The target was a YdgH/BhsA/McbA-like domain-containing protein. Its site consisted mainly of β-strands and their flanking loops, and the binder was an antibody Fv.

Target sequence: MAMRRFTPLLLALLLGGCSVLQGTPEAPPPKTDRPQEIQKNQTEGLQKIGTVSTMIYGSPMDVEADIKAKVTAAKADYYVIVMIDDTMVPGQWYSQAIMYRKP

Starting Fv: VH: QVQLVESGGGVVRPGRSLRLSCAASGFIARLSSANWVRQAPGKGLEWVAYIESYRGEKYYRDSVKGRFTISRDDSKNTLYLQMNSLRTEDTAVYYCARDDPIKTPSGGIVIKMLVWGLGTTVTVSS VL: DIVMTQSPLSLSVTPGEPASISCRSSQSLVFNDGSSDLDWYLQKPGHSPQLLIYLASNRASGVPDRFSGSGSGTEYTLKISRVEAEDVGVYYCMQDYDWHYTFGQGTKLEIK

Predicted complex (target, then binder):
């Protein structure tokens, strides 16, 4: 099975610009009533509150949706997705995210 | 079942460059998100760099930022570490280590470095 | 970076006797849910590292039950209830609480 045939449209489009700025801290966006996905360089000063993970058959978008549901249930202010991959079993996607709260 | 084999180590003078490779083979021989970890002679383990497989995000220890570049070629199932401006303190055995999910007793998943290569030796000396 | 400090750095143990290795972190590794992002690795002579314990207290697959991990906050312990000859090597604690993973200095276990 060609595990990379299914396009990770959103995540692939975000990669180029953000990697250039990895060493430079940025403030996270203003807090809202919903958890917001941020990048690693935006986590300074935030309280790390835990992780969530998922493994499901489907697409990368299915794991993204499930991660978002779990971080919302945990009432996180922000989260960072560490990985999305299906290398153990093609077509079974797994992901982990780190959750944060603004102190 | 996945095997990781590093190559590209050698002896070089300070200021020179080397490119390390880590090839994945075996059942479902795909690179996941992966790390480089090094071990100086007689010293402990030191994490060097990480690349996330889906988004391609890259992370480095501070002492190698701007000198080392982690990358991957999915068509070859190969992880790379381009090491520029090498210093004597970069002398080490370099391991690649793949991130894999582990099912926890509570039914969740954690991601840990389960699959390690055999290492390749880099010596930087005048 | 989070500094990980192991003690002792070297340990000689008579076969069949217990061993204990301590690891201290420069800051708490505990999440609000009570879990700790502290792992233990063993590097046997001539081999690459292998995961022993994850999240402070869970044994990795295939790890004998004579190995146990405990601790929270900034202090963690790896115990071997009965040391066997195959247990020789260097033991490392590692934190992945922060994005810049760090290891302890290592503890070399030898048989007397």
């Amino acid at each position: 099975m060609a595990m990379r045939r299914f396009t990770p449209l959103l995540l692939a489009l975000l990669l180029g610009g953000c990697s250039v700025l990895q060493g430079t801290p940025e403030a996270p966006p203003p807090k809202t009533d919903r958890p917001q996905e941020i990048q690693k360089n935006q986590t300074e000063g935030l309280q790390k509150i835990g992780t969530v993970s998922t493994m499901i058959y489907g697409s990368p978008m299915d794991v993204e949706a499930d991660i978002k549901a779990k971080v919302t249930a945990a009432k996180a202010d922000y989260y960072v997705i560490v990985m999305i991959d299906d290398t153990m079993v093609p077509g079974q996607w797994y992901s982990q995210a780190i959750m944060y709260r603004k102190p | 079942q996945v095997q990781l084999v590093e190559s590209g180590g050698g002896v070089v003078r300070p200021g020179r460059s080397l490119r390390l490779s880590c090839a994945a083979s075996g059942f479902i021989a795909r690179l996941s998100s992966a790390n480089w970890v090094r071990q100086a002679p007689g010293k402990g383990l030191e994490w060097v760099a990480y690349i996330e497989s889906y988004r391609g995000e890259k992370y480095y220890r501070d002492s190698v930022k701007g000198r080392f570049t982690i990358s991957r070629d999915d068509s070859k199932n190969t992880l790379y570490l381009q090491m520029n401006s090498l210093r004597t303190e970069d002398t080490a055995v370099y391991y690649c280590a793949r991130d894999d999910p582990i099912k926890t007793p509570s039914g969740g998943i954690v991601i840990k470095m389960l699959v390690w290569g055999l290492g390749t030796t880099v010596t930087v000396s005048s | 970076d989070i500094v990980m400090t192991q003690s002792p750095l070297s340990l000689s143990v008579t076969p069949g006797e217990p061993a204990s290795i301590s690891c201290r972190s420069s800051q708490s590794l505990v999440f609000n849910d009570g879990s700790s992002d502290l792992d233990w690795y063993l590097q046997k002579p001539g081999h690459s590292p292998q995961l022993l314990i994850y999240l402070a207290s869970n044994r990795a697959s295939g790890v004998p039950d004579r190995f146990s991990g405990s601790g929270s906050g900034t202090e963690y312990t790896l115990k071997i209830s009965r040391v066997e000859a195959e247990d020789v090597g260097v033991y490392y604690c590692m934190q992945d609480y922060d994005w810049h993973y760090t290891f302890g200095q290592g503890t070399k276990l030898e048989i007397k």

All structures and outcomes were computed from modelled complexes, and none was measured. Residues were numbered sequentially along each chain, not by an antibody scheme. Each mutant was built on and compared with the incumbent, the best design so far, and mutations were carried forward only where stated.

## Heavy-chain E52Y

In CDR-H2, E52 lay against target M83 and hydrogen-bonded to the I84 backbone. Tyrosine was predicted to be helpful, and this mutant became the incumbent. The ring only grazed target I81 and V82, but heavy-chain R30 gained a salt bridge to target D85, and heavy-chain Y54 a hydrogen bond to target E64. The benefit may therefore have been indirect.

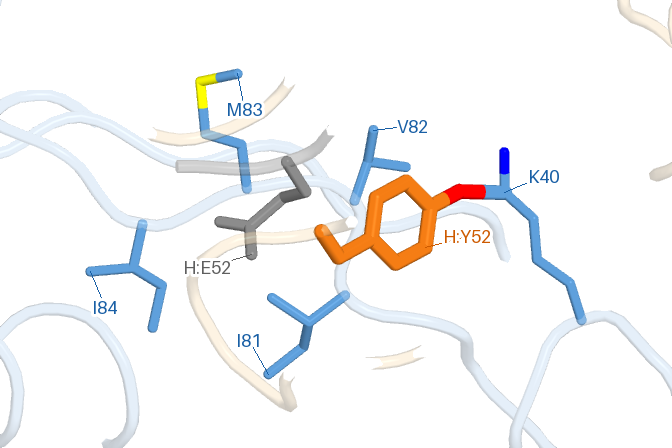
Heavy-chain E52Y near target I81, V82, M83 and I84, with the old side chain gray, the new one orange and target residues blue. Each close-up shows one of several predicted models, with close polar atoms joined by dashes; a bond that most other predictions lack is treated as absent in the text.

## Heavy-chain S53G

The neighboring S53 had no steady target contact in the incumbent. With glycine, predicted binding was much weaker. No reliable complex emerged, so contacts could not explain the loss, although glycine may have made CDR-H2 too flexible.

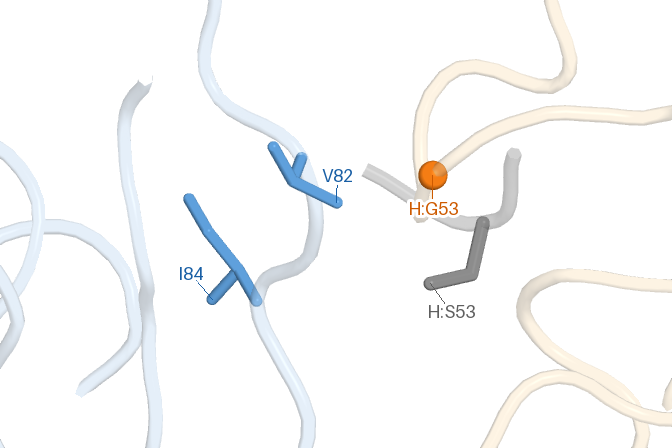
Heavy-chain S53G with target V82 and I84.

## Heavy-chain I109V

In CDR-H3, I109 formed backbone hydrogen bonds to target S53 and Q96 and rested on M55 and Y94. Shortening it to valine was computed to be highly unfavorable. The Fv could not be placed with confidence, leaving lost hydrophobic packing as only a possible cause.

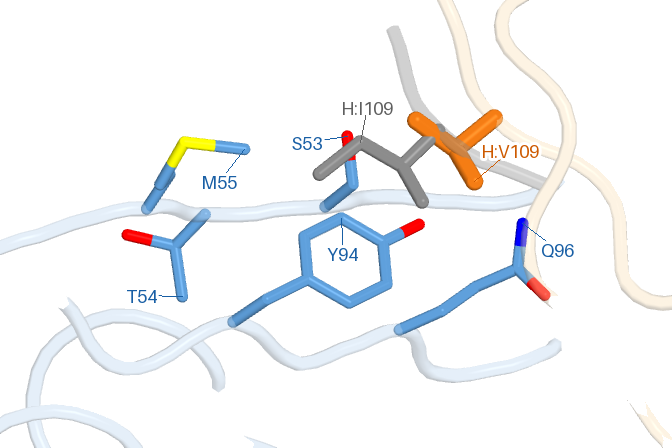
Heavy-chain I109V with target S53, M55, Y94 and Q96.

## Heavy-chain S33L, G108E and I111R, light-chain N32D

Heavy-chain S33 brushed target V82 and M83, heavy-chain G108 grazed target S53, and heavy-chain I111 packed against target V82, M83 and Q96. Light-chain N32 engaged target Q47 through I49. Together, the four mutations were predicted to be very harmful. The binding mode was uncertain and no single mutation could be blamed, though arginine plausibly suited the hydrophobic patch poorly.

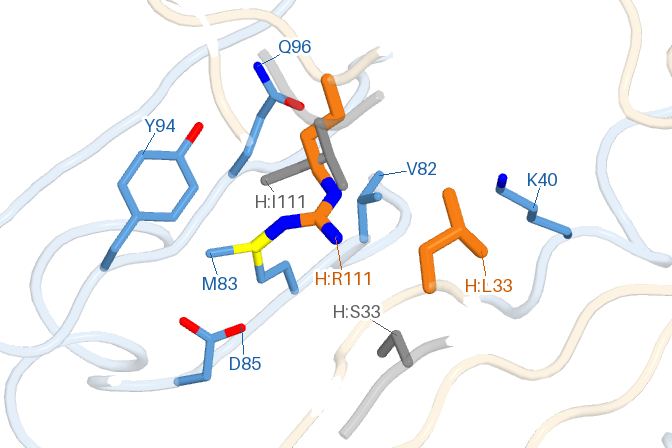
Heavy-chain I111R and S33L near target V82, M83 and Q96.

## Heavy-chain E57N

E57 in CDR-H2 leaned on target Q39. Predicted binding became much weaker with asparagine. The new amide hydrogen-bonded to Q39, but heavy-chain I109 lost its backbone bond to target S53, and light-chain F31 and N32 lost some packing. These distant changes suggested a shift across the interface.

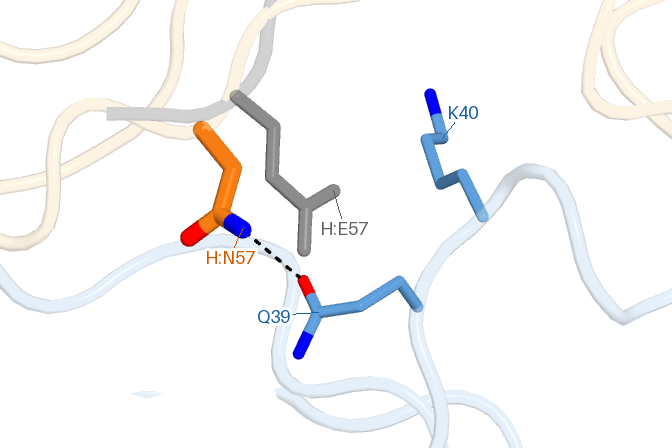
Heavy-chain E57N beside target Q39 and K40.

## Heavy-chain I28G

In CDR-H1, I28 contacted target T87 and M88. Removing its side chain was computed to be favorable, and I28G was carried forward. Glycine only skimmed T87, while heavy-chain F27 now reached target P90, perhaps because the loop had more room to settle.

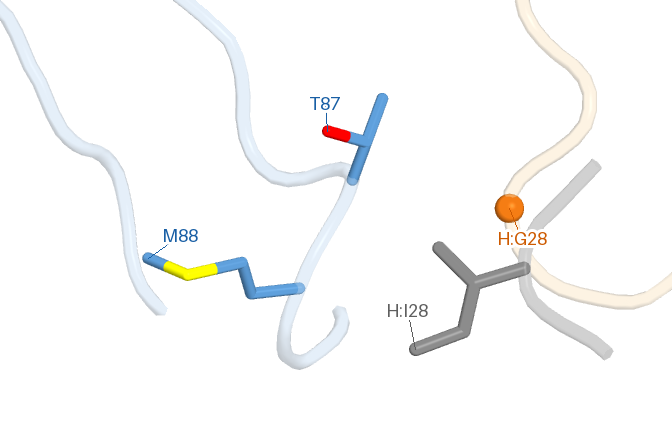
Heavy-chain I28G beside target T87 and M88.

## Heavy-chain K103F

K103 in CDR-H3 lay against target M55. The change to phenylalanine was predicted to be harmful. The ring covered both M55 and M88, but heavy-chain I109 lost contact with target M55, and heavy-chain F27 with target P90. The local gain may not have repaid those losses.

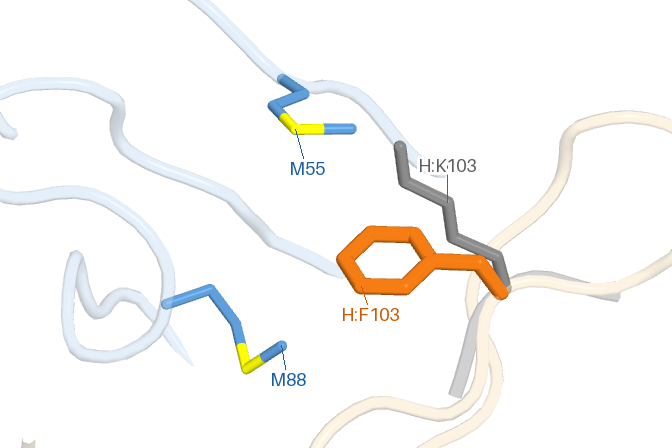
Heavy-chain K103F with target M55 and M88.

## Heavy-chain S33L, K58I, D99E and K103F

Heavy-chain S33 and D99 made marginal contact with target M83, as heavy-chain K58 did with target Q22, while heavy-chain K103 rested on target M55. Predicted binding was stronger, and all four mutations entered the incumbent.

L33 now packed against target V82 and M83, I58 against target Q22, and F103 against target M55 and M88, while E99 stayed peripheral. Heavy-chain Y52 also gained contact with target M83 and a hydrogen bond to the I84 backbone. Broader hydrophobic coverage was a likely reason, but no mutation could take individual credit, and K103F alone had been unfavorable.

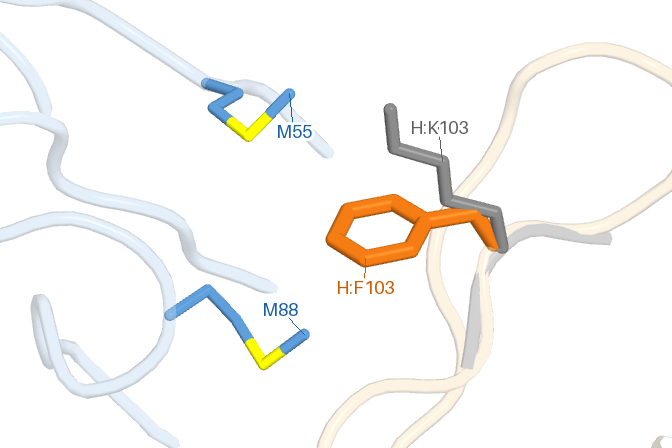
Heavy-chain K103F, one of the four mutations, with target M55 and M88.

## Heavy-chain Y50H, R55Y and G56L, light-chain D37N

Heavy-chain Y50 hydrogen-bonded to target K40, and heavy-chain G56 brushed target Q39. Salt bridges joined heavy-chain R55 to target E37 and E64, and light-chain D37 to target K48. The combination was computed to be unfavorable. H50 still bonded to target K40, Y55 hydrogen-bonded to target E37, and L56 reached target L21, but N37 had no steady partner. Losing the salt bridges may have outweighed the new contacts.

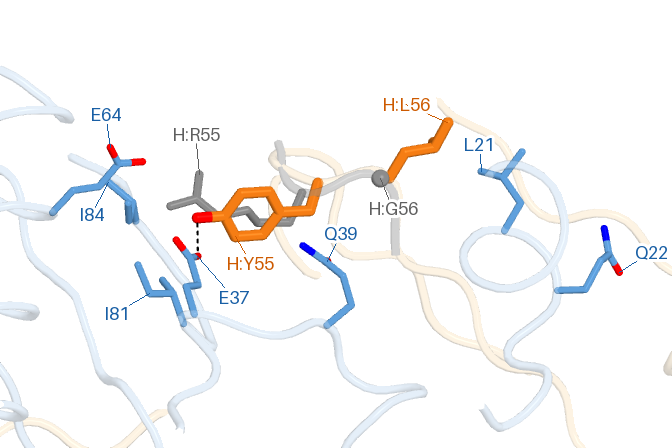
Heavy-chain R55Y and G56L near target L21, E37, Q39 and E64.

## Light-chain W99P

W99 in CDR-L3 spread over target P25, K40 and N41. Proline was predicted to be harmless but offered no gain and was not kept. It touched only K40, suggesting that the wider reach of the indole added little.

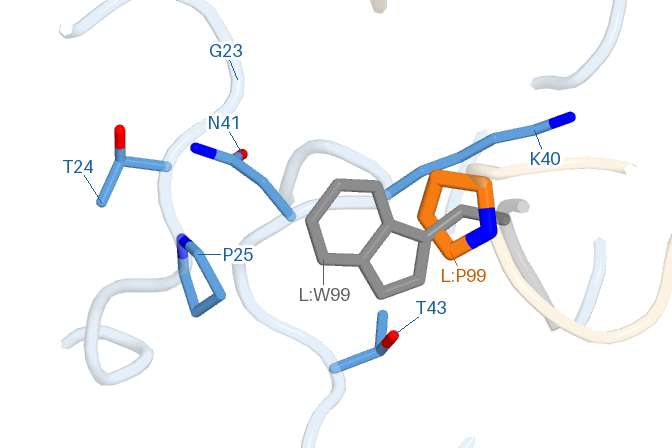
Light-chain W99P with target P25, K40 and N41.

## Heavy-chain S32G

In CDR-H1, S32 hydrogen-bonded to target D85. The glycine mutant had far weaker predicted binding. Only faint contact with target D85 and T87 remained, consistent with a need for the hydroxyl, although added loop flexibility could also have contributed.

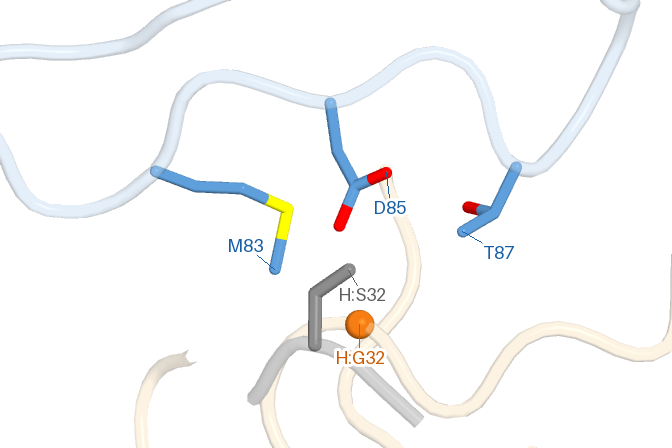
Heavy-chain S32G near target M83, D85 and T87.

## Heavy-chain R30N, S32Y, Y52F and P101M

On the heavy chain, R30 formed salt bridges with target D85 and D86, S32 bonded to target D85, Y52 engaged target V82 through I84, and P101 met target M88 and Y94. This set was computed to be strongly unfavorable. N30 hydrogen-bonded to target T87 and the other three made packing contacts, but the salt bridges and the hydrogen bonds to D85 and I84 were gone. Packing apparently could not replace those polar links.

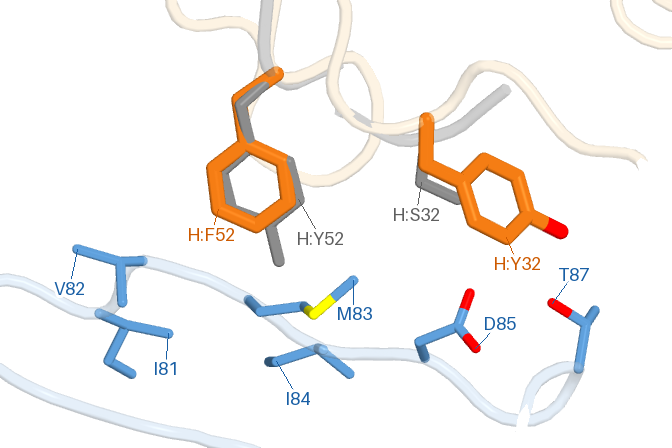
Heavy-chain Y52F and S32Y along target I81 through D85.

## Heavy-chain S32Y

Here tyrosine alone replaced the serine bonded to target D85. It was predicted to be very harmful. The ring lay on target D85 and T87 and hydrogen-bonded to D86, but heavy-chain R30 lost its bridge to D85, and heavy-chain Y52 its hold on target M83 and I84. Taken with the glycine result, this suggested that the position needed a small hydrogen-bonding side chain.

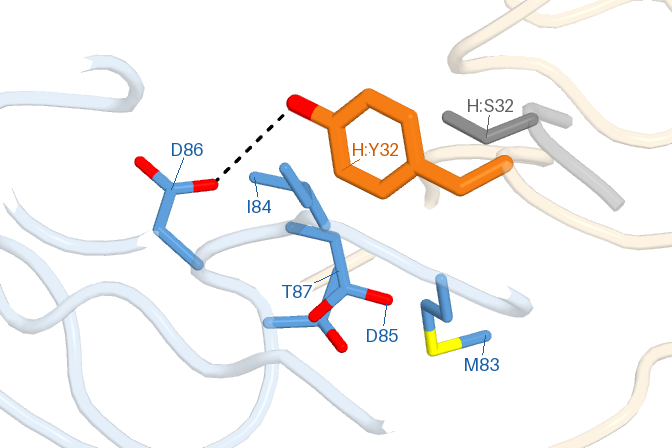
Heavy-chain S32Y with target D85, D86 and T87.

## Light-chain D37A

D37 in CDR-L1 formed a salt bridge with target K48. Alanine left predicted binding much weaker. It made no lasting contact, and light-chain F31 and D33 both lost interactions with target I49. The aspartate may have helped seat the whole loop against that strand.

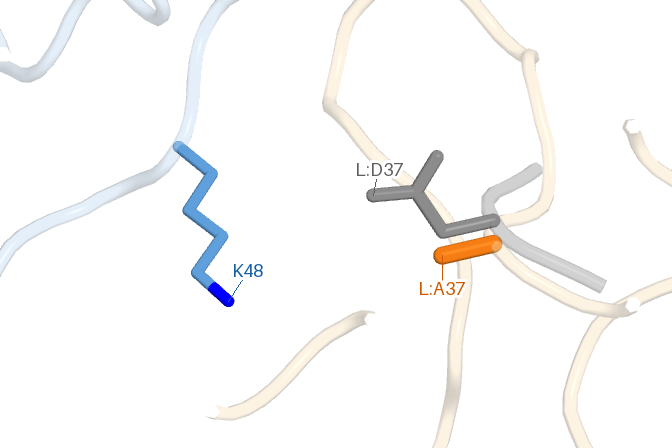
Light-chain D37A with target K48.

## Heavy-chain R30Y

R30 paired with the carboxylates of target D85 and D86. Exchanging it for tyrosine was computed to be highly unfavorable. The ring settled on target T87, and heavy-chain S32 also lost its bond to D85. A neutral aromatic probably could not complement this acidic patch as arginine had.

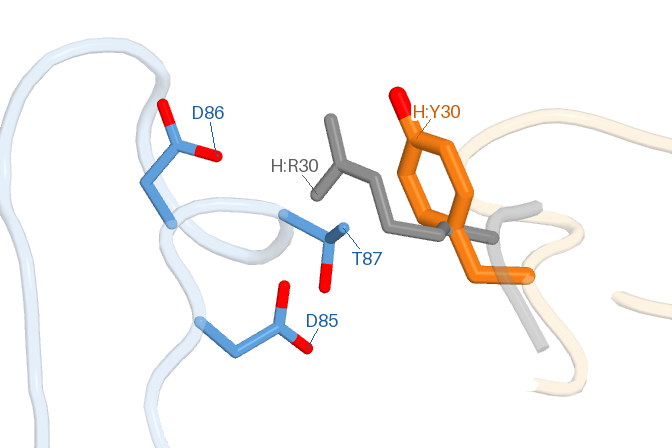
Heavy-chain R30Y near target D85, D86 and T87.

## Heavy-chain I111D

I111 in CDR-H3 sat on target V82 and M83. Predicted binding was far weaker with aspartate. It retained only the M83 contact, and heavy-chain L33 also came off target V82. The likely penalty was placing a charge, which prefers water, against nonpolar side chains.

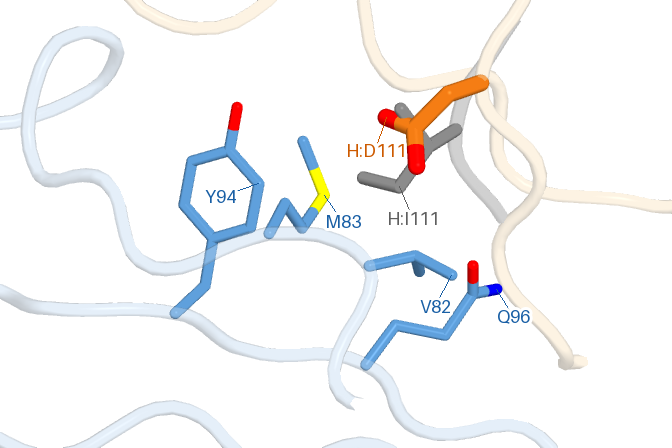
Heavy-chain I111D with target V82, M83, Y94 and Q96.

## Light-chain N32D

N32 in CDR-L1 hydrogen-bonded to target Q47 and the K48 backbone and packed against Q47 and I49. Aspartate left predicted binding essentially unchanged and was not adopted. It preserved all these contacts, probably through its similar shape. The bridge from light-chain D37 to target K48 disappeared, so losing that bridge alone may not have explained the D37A result.

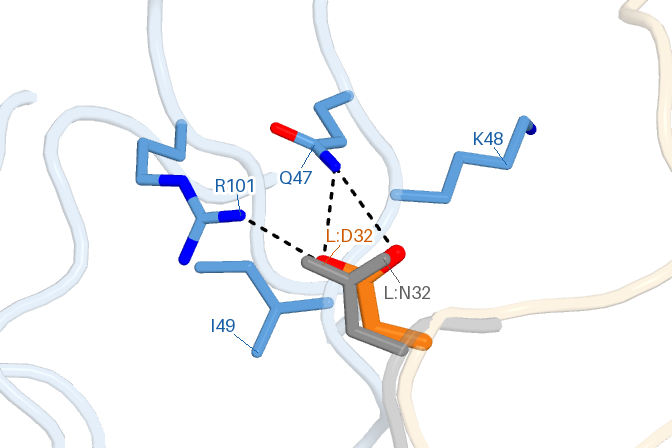
Light-chain N32D beside target Q47, K48 and I49.

## The best design and the target's preferences

The best design carried heavy-chain I28G, S33L, E52Y, K58I, D99E and K103F, with the light chain unchanged. Its interface was modelled confidently, and its predicted binding was much stronger than that of the starting Fv.

Final Fv: VH: QVQLVESGGGVVRPGRSLRLSCAASGFGARLSLANWVRQAPGKGLEWVAYIYSYRGEIYYRDSVKGRFTISRDDSKNTLYLQMNSLRTEDTAVYYCAREDPIFTPSGGIVIKMLVWGLGTTVTVSS VL: DIVMTQSPLSLSVTPGEPASISCRSSQSLVFNDGSSDLDWYLQKPGHSPQLLIYLASNRASGVPDRFSGSGSGTEYTLKISRVEAEDVGVYYCMQDYDWHYTFGQGTKLEIK

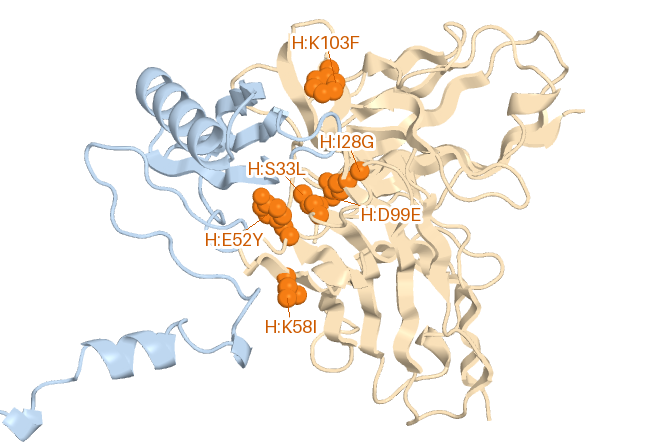
The whole final complex, with the target pale blue, the binder pale orange and side chains that differ from the start as orange spheres.

The predictions favored hydrophobic cover for target V82 and M83, supplied by heavy-chain L33, Y52 and I111, and isoleucine over valine at heavy-chain 109, beside target S53 and Y94. Around this core they favored matched polar partners: heavy-chain R30 and the small S32 at the acidic target D85–D86 patch, heavy-chain E57 by target Q39 and K40, and light-chain D37 near target K48. Support for heavy-chain R55 opposite target E37 and E64, like that for heavy-chain L33 and I58, came only from combined mutations.

Glycine was preferred to isoleucine at heavy-chain 28, while light-chain 99 tolerated proline and light-chain 32 aspartate. The models argued against charge on the hydrophobic core, glycine at heavy-chain 32 or 53, and aromatic rings in place of the polar partners of target D85.